Researcher: The target is a CheW-like domain-containing protein from Pseudomonadota.

Target sequence: MADPNQYLRLQLGETSYLLPSASGFTIEQREHLITNKSPDGNVAAWQSLRSQRLPAYCLDGMLRVMRHDDWHRAVFLEASPHAVGLVVNEVQLVPRSETVVSPFTPLGLAPTRRGHLFSGAWVTGNRIVLVFDPKAFVAYLQSLGDA

Starting minibinder: MTEEEKEKFRKKLEKQLDKLEKDIKKAVKFFGGDEDTKKIIKEFRKQFIERMLKIYDYILKEE

Modeller: All structures and binding changes here are computed predictions, unconfirmed by measurement.

Researcher: What happens with tryptophan in place of the binder's Phe9, phenylalanine in place of Ile24, methionine in place of Phe48 and isoleucine in place of Leu60?

Modeller: Predicted affinity falls sharply, so the starting design remains the parent. Trp9 leaves the target's Pro106 and Leu107 for Ala110, Pro111 and His116. Met48 still meets target Phe104, Ile128 and Leu130, but may fill that hydrophobic patch less well than a ring. No single substitution can be blamed.

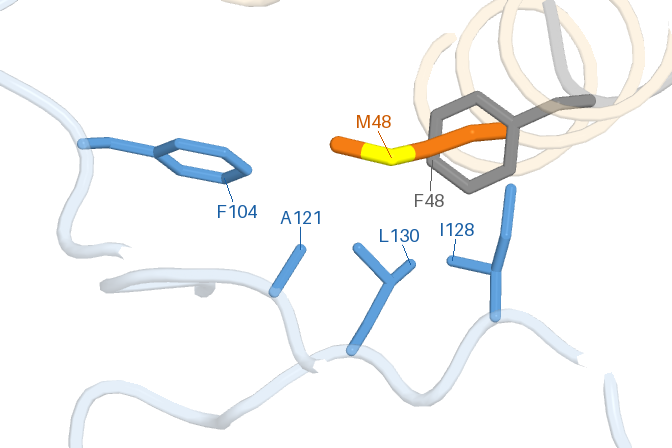
Methionine (orange) in place of Phe48 (gray), with target Phe104, Ile128 and Leu130 (blue). In every panel, a dashed line is a polar contact in that particular model; the discussion ignores those that don't recur across predictions.

Researcher: What about methionine in place of Phe44, on the second helix?

Modeller: This variant ranks higher and becomes the parent. Methionine touches the same target residues, Asn126, Arg127 and Ile128, where its flexible chain may fit more easily. Elsewhere, binder Asp23 gains a hydrogen bond to target Ser102.

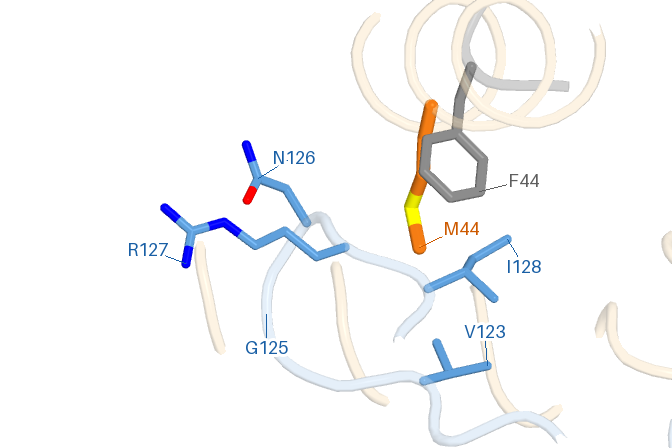
Methionine in place of Phe44, with target Asn126, Arg127 and Ile128.

Researcher: And glutamine in place of Arg51, on the same helix?

Modeller: Predicted affinity rises, and Gln51 is carried forward. Arginine touches the target's Thr15 and Met62 and hydrogen-bonds to its Ile128 backbone. Glutamine keeps Met62, adds Leu130 and hydrogen-bonds to target Tyr17 instead. A shorter, neutral amide probably suits this partly hydrophobic spot.

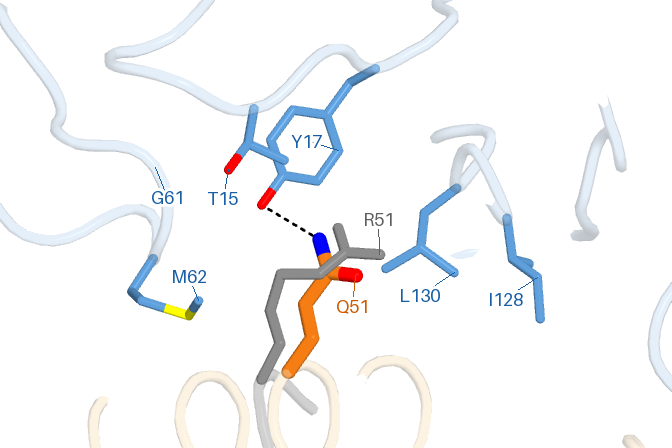
Glutamine in place of Arg51, with target Tyr17, Met62 and Leu130.

Researcher: How does proline in place of Asp23 fare, on the first helix?

Modeller: It ranks level with the parent and is not kept. Proline stays against target Val123 but loses the hydrogen bond to Ser102, suggesting that bond is dispensable. Proline often strains helices, though no net penalty appears here.

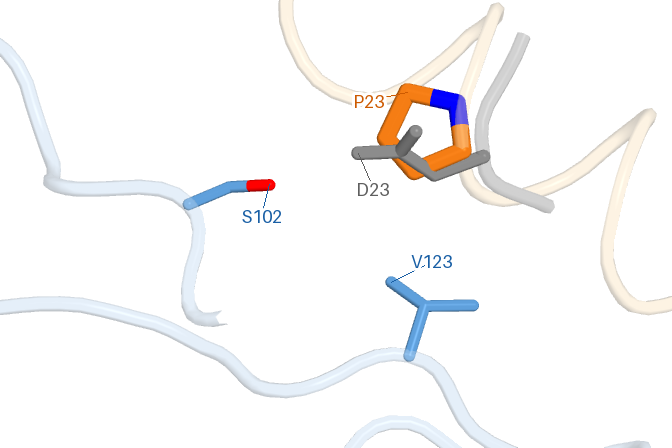
Proline in place of Asp23, with target Ser102 and Val123.

Researcher: And asparagine in place of Asp23?

Modeller: Predicted affinity holds steady, so Asp23 stays. Asparagine preserves both the bond to target Ser102 and the contact with Val123, so the negative charge seems unnecessary.

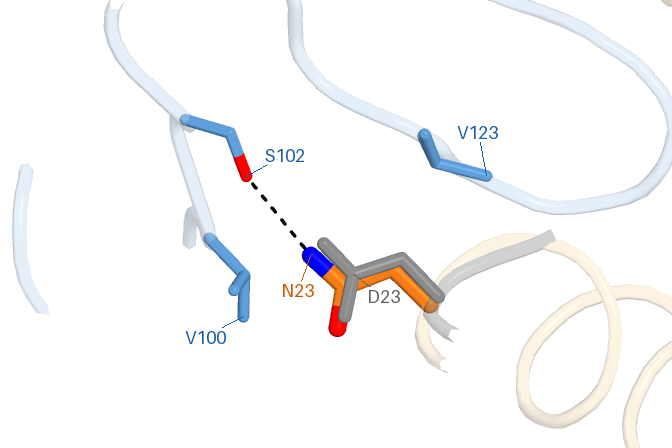
Asparagine in place of Asp23, with target Val100, Ser102 and Val123.

Researcher: What does isoleucine in place of the binder's Leu17 do?

Modeller: It is predicted to diminish binding and is dropped. Either side chain only grazes target Ile128, but along the first helix, Phe9 loses target Leu107, Gln16 loses a hydrogen bond to target Thr105, and Lys19 loses contact with that threonine. Isoleucine branches close to the backbone and may shift how the helix sits.

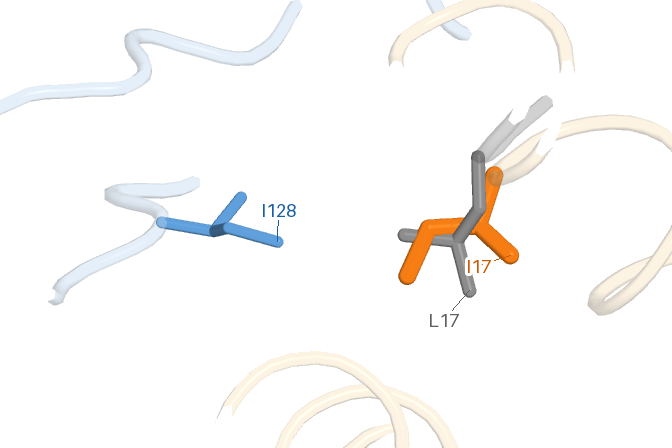
Isoleucine in place of Leu17, with target Ile128.

Researcher: What about leucine in place of Lys19, methionine in place of Leu20, tyrosine in place of Phe31 and arginine in place of Leu60?

Modeller: By the model, this variant is more likely to bind, and it becomes the parent. Met20 settles against target Ser102 and Ile128, where leucine only skims the surface. Tyr31, with its added hydroxyl, gains a hydrogen bond to target Asn126. Arg60 gives up target Leu109 but bonds to the Pro111 backbone, while Leu19 retains target Thr105. Closer packing and new hydrogen bonds may both help, but the credit cannot be divided here.

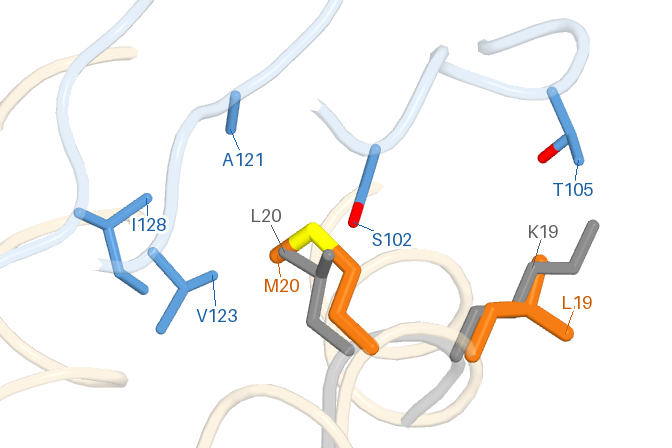
Methionine in place of Leu20 and leucine in place of Lys19, with target Ser102, Thr105 and Ile128.

Researcher: And glutamate in place of Tyr58, late in the second helix?

Modeller: The ranking hardly moves, and the parent stands. Glutamate lies against target Arg64 as tyrosine does, but the opposite charges form no salt bridge in the model.

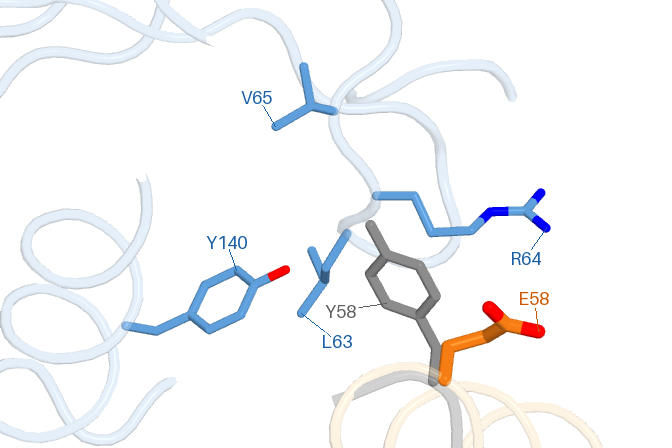
Glutamate in place of Tyr58, with target Leu63, Arg64 and Val65.

Researcher: What comes of tryptophan in place of Glu63, at the binder's tail?

Modeller: Predicted affinity is about the same, so Glu63 remains. Tryptophan trades the salt bridge with target Arg113 for a broad surface including Leu117, Ala136 and Tyr140. Binder Gln16 and Arg60 also lose hydrogen bonds, so gains and losses may cancel.

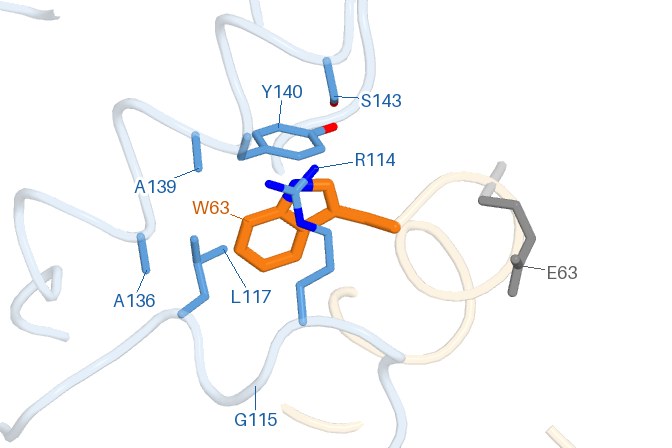
Tryptophan in place of Glu63, with target Leu117, Ala136, Ala139 and Tyr140.

Researcher: How about methionine in place of Arg60?

Modeller: It ranks alongside the parent, which is retained. Methionine loses the hydrogen bond to the target's Pro111 backbone but rests against Leu109 and Pro111. Nonpolar contact may compensate at this end of the second helix.

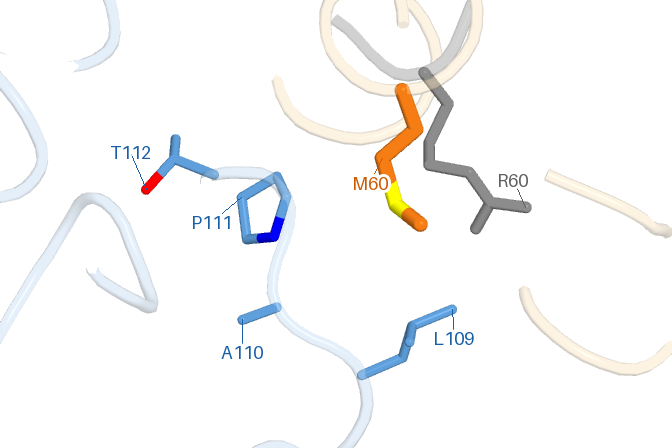
Methionine in place of Arg60, with target Leu109 and Pro111.

Researcher: And phenylalanine in place of Tyr58?

Modeller: Binding is predicted to stay much the same, and tyrosine is kept. The ring still meets target Arg64 without its hydroxyl. Together with the glutamate variant, this suggests a tolerant position.

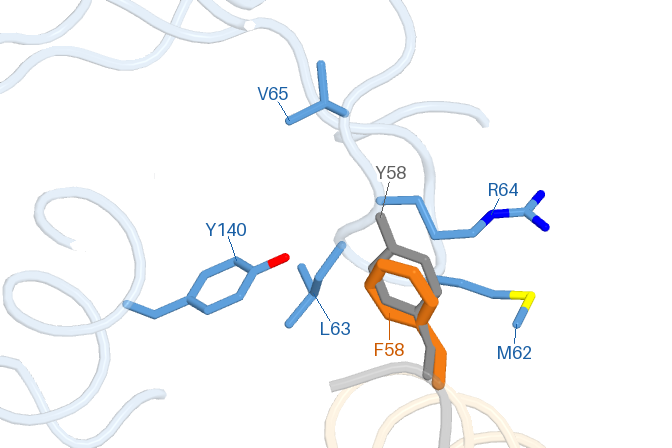
Phenylalanine in place of Tyr58, with target Met62, Arg64 and Val65.

Researcher: What does valine in place of Met44 do?

Modeller: Predicted affinity is essentially unchanged, and Met44 stays. Valine keeps the target's Asn126 and Ile128 and exchanges Arg127 for Val123. The earlier gain here may therefore reflect shedding a bulky ring more than anything particular to methionine.

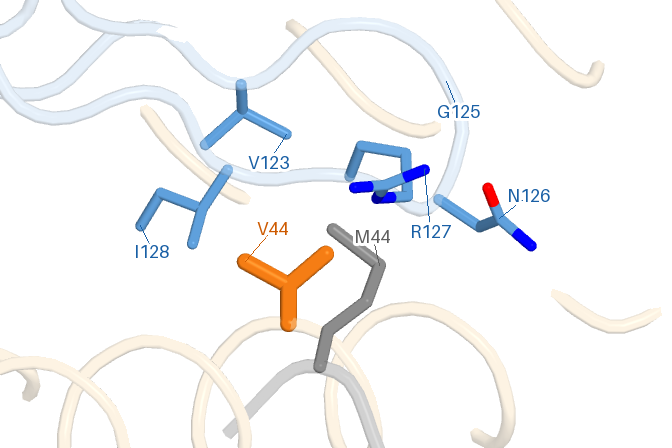
Valine in place of Met44, with target Val123, Asn126 and Ile128.

Researcher: And valine in place of Arg10, on the first helix?

Modeller: The variant ranks about the same and is set aside. Neither side chain makes lasting contact with the target, which probably explains the indifference.

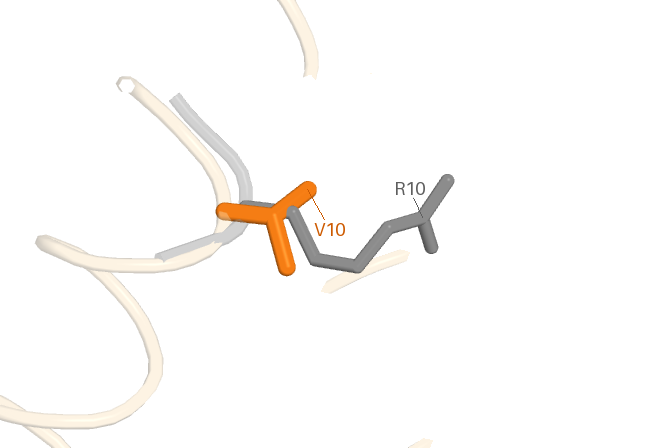
Valine in place of Arg10, with no target residue near enough to show.

Researcher: What about glutamine in place of the binder's Glu63?

Modeller: By the model, it is about as likely to bind, so the parent continues. A hydrogen bond to target Ser143 replaces the salt bridge with Arg113. Again, that charge pair looks optional.

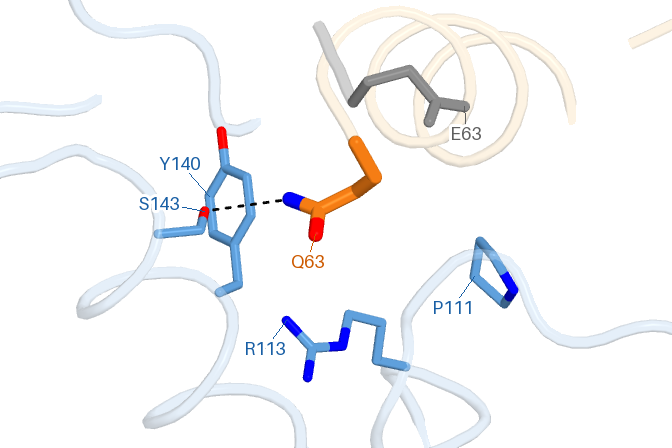
Glutamine in place of Glu63, with target Arg113 and Ser143.

Researcher: How does tyrosine in place of Lys12 fare?

Modeller: There is no clear change in predicted affinity, and Lys12 remains. Tyrosine keeps target Leu107 and adds a hydrogen bond to the Thr105 backbone. Farther along the first helix, Leu19 and Ala27 lose their contacts, possibly offsetting it.

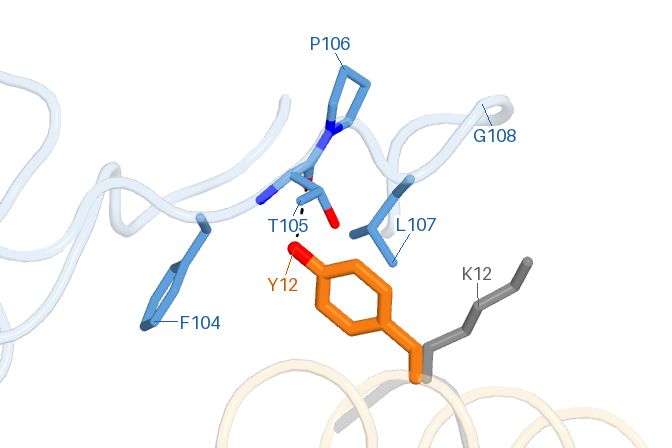
Tyrosine in place of Lys12, with target Thr105 and Leu107.

Researcher: And isoleucine in place of Leu13, histidine in place of Tyr31, leucine in place of Phe48 and valine in place of Ile55?

Modeller: Together they rank level with the parent and are not adopted. Ile13 loses target Leu107, and His31 loses target Asn126. However, Leu48 still covers the target's Phe104, Ile128 and Leu130, and Val55 its Met62, Leu63 and Phe118. Smaller hydrophobic residues seem able to serve those patches, though individual effects are unresolved.

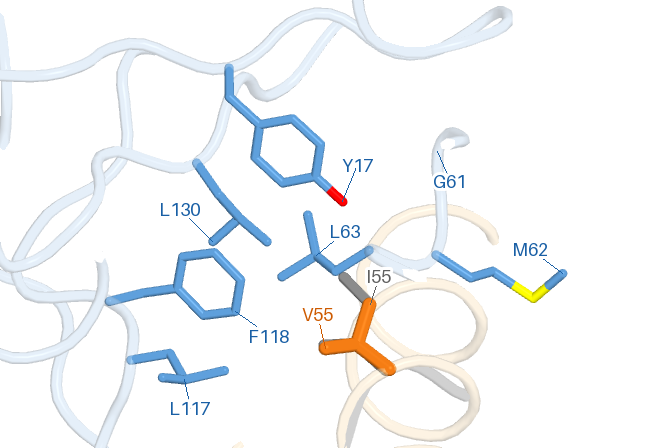
Valine in place of Ile55, with target Met62, Leu63 and Phe118.

Researcher: What happens with valine in place of Leu19?

Modeller: Predicted binding is similar, so leucine stays. The shorter valine no longer reaches target Thr105 from the first helix, suggesting that this contact contributes little.

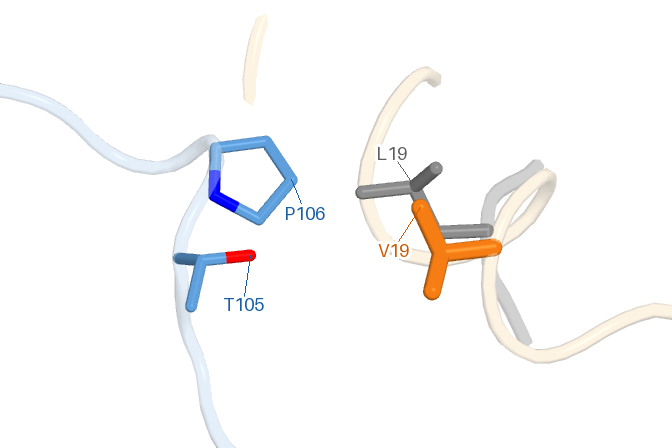
Valine in place of Leu19, with target Thr105 and Pro106.

Researcher: And phenylalanine in place of Met52, on the second helix?

Modeller: It ranks about even, leaving Met52 in the parent. The ring keeps target Phe118 and Leu130 and also reaches Phe104 and Leu107. The contacts do not clearly explain why this extra packing brings no gain.

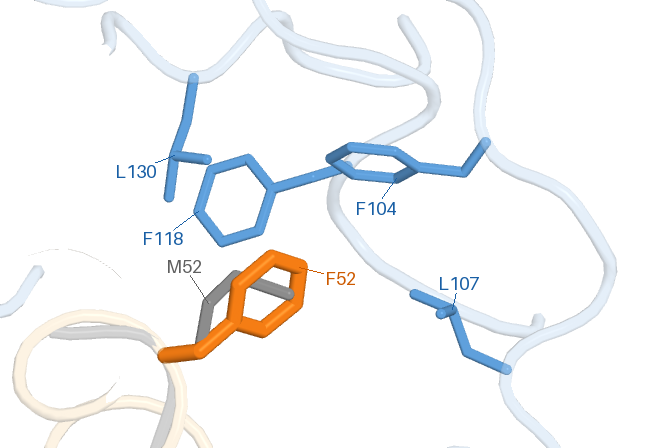
Phenylalanine in place of Met52, with target Phe104, Leu107, Phe118 and Leu130.

Researcher: What about threonine in place of Lys54?

Modeller: Predicted affinity stays about level, and the substitution is not kept. Both side chains touch target Met62, so lysine's length and charge appear unnecessary.

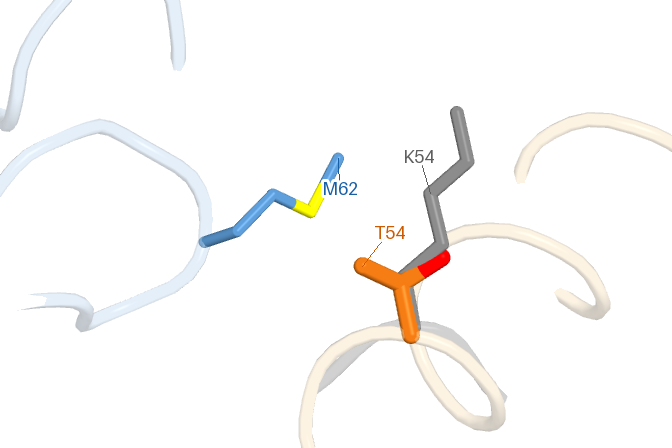
Threonine in place of Lys54, with target Met62.

Researcher: Which design comes out best overall?

Modeller: The parent carrying Leu19, Met20, Tyr31, Met44, Gln51 and Arg60. It ranks far higher than the start, and its interface is predicted with confidence.

Final sequence: MTEEEKEKFRKKLEKQLDLMEKDIKKAVKFYGGDEDTKKIIKEMRKQFIEQMLKIYDYIRKEE

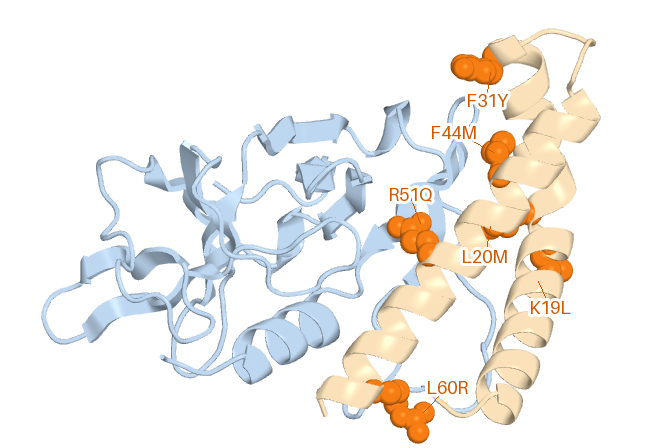
The final complex, with the target pale blue, the binder pale orange and side chains that differ from the start as orange spheres.

Researcher: What does this target want from a binder?

Modeller: The predictions favor a hydrophobic face with well-placed polar groups. On the second helix, binder positions 48, 52, 55, 56 and 59 cover the target's Met62, Leu63, Phe104, Leu117, Phe118, Ile128 and Leu130 with nonpolar or aromatic side chains. The clearest preferences are glutamine over arginine at 51, beside target Tyr17, and methionine or valine over phenylalanine at 44.

On the first helix, Phe9 and Leu13 meet target Leu107, while Gln16 hydrogen-bonds to target Thr105. Leu19, Met20, Tyr31 and Arg60 are favored as a group, although 19, 31 and 60 accept alternatives. Binder positions 10, 12, 23, 54, 58 and 63 tolerate the substitutions tried, and extra contacts alone need not raise predicted affinity.

The predictions argue against isoleucine at binder position 17, and against combining Trp9, Phe24, Met48 and Ile60. Both variants pull position 9 away from target Leu107, which suggests care with how the first helix sits, though other variants lose that contact without penalty.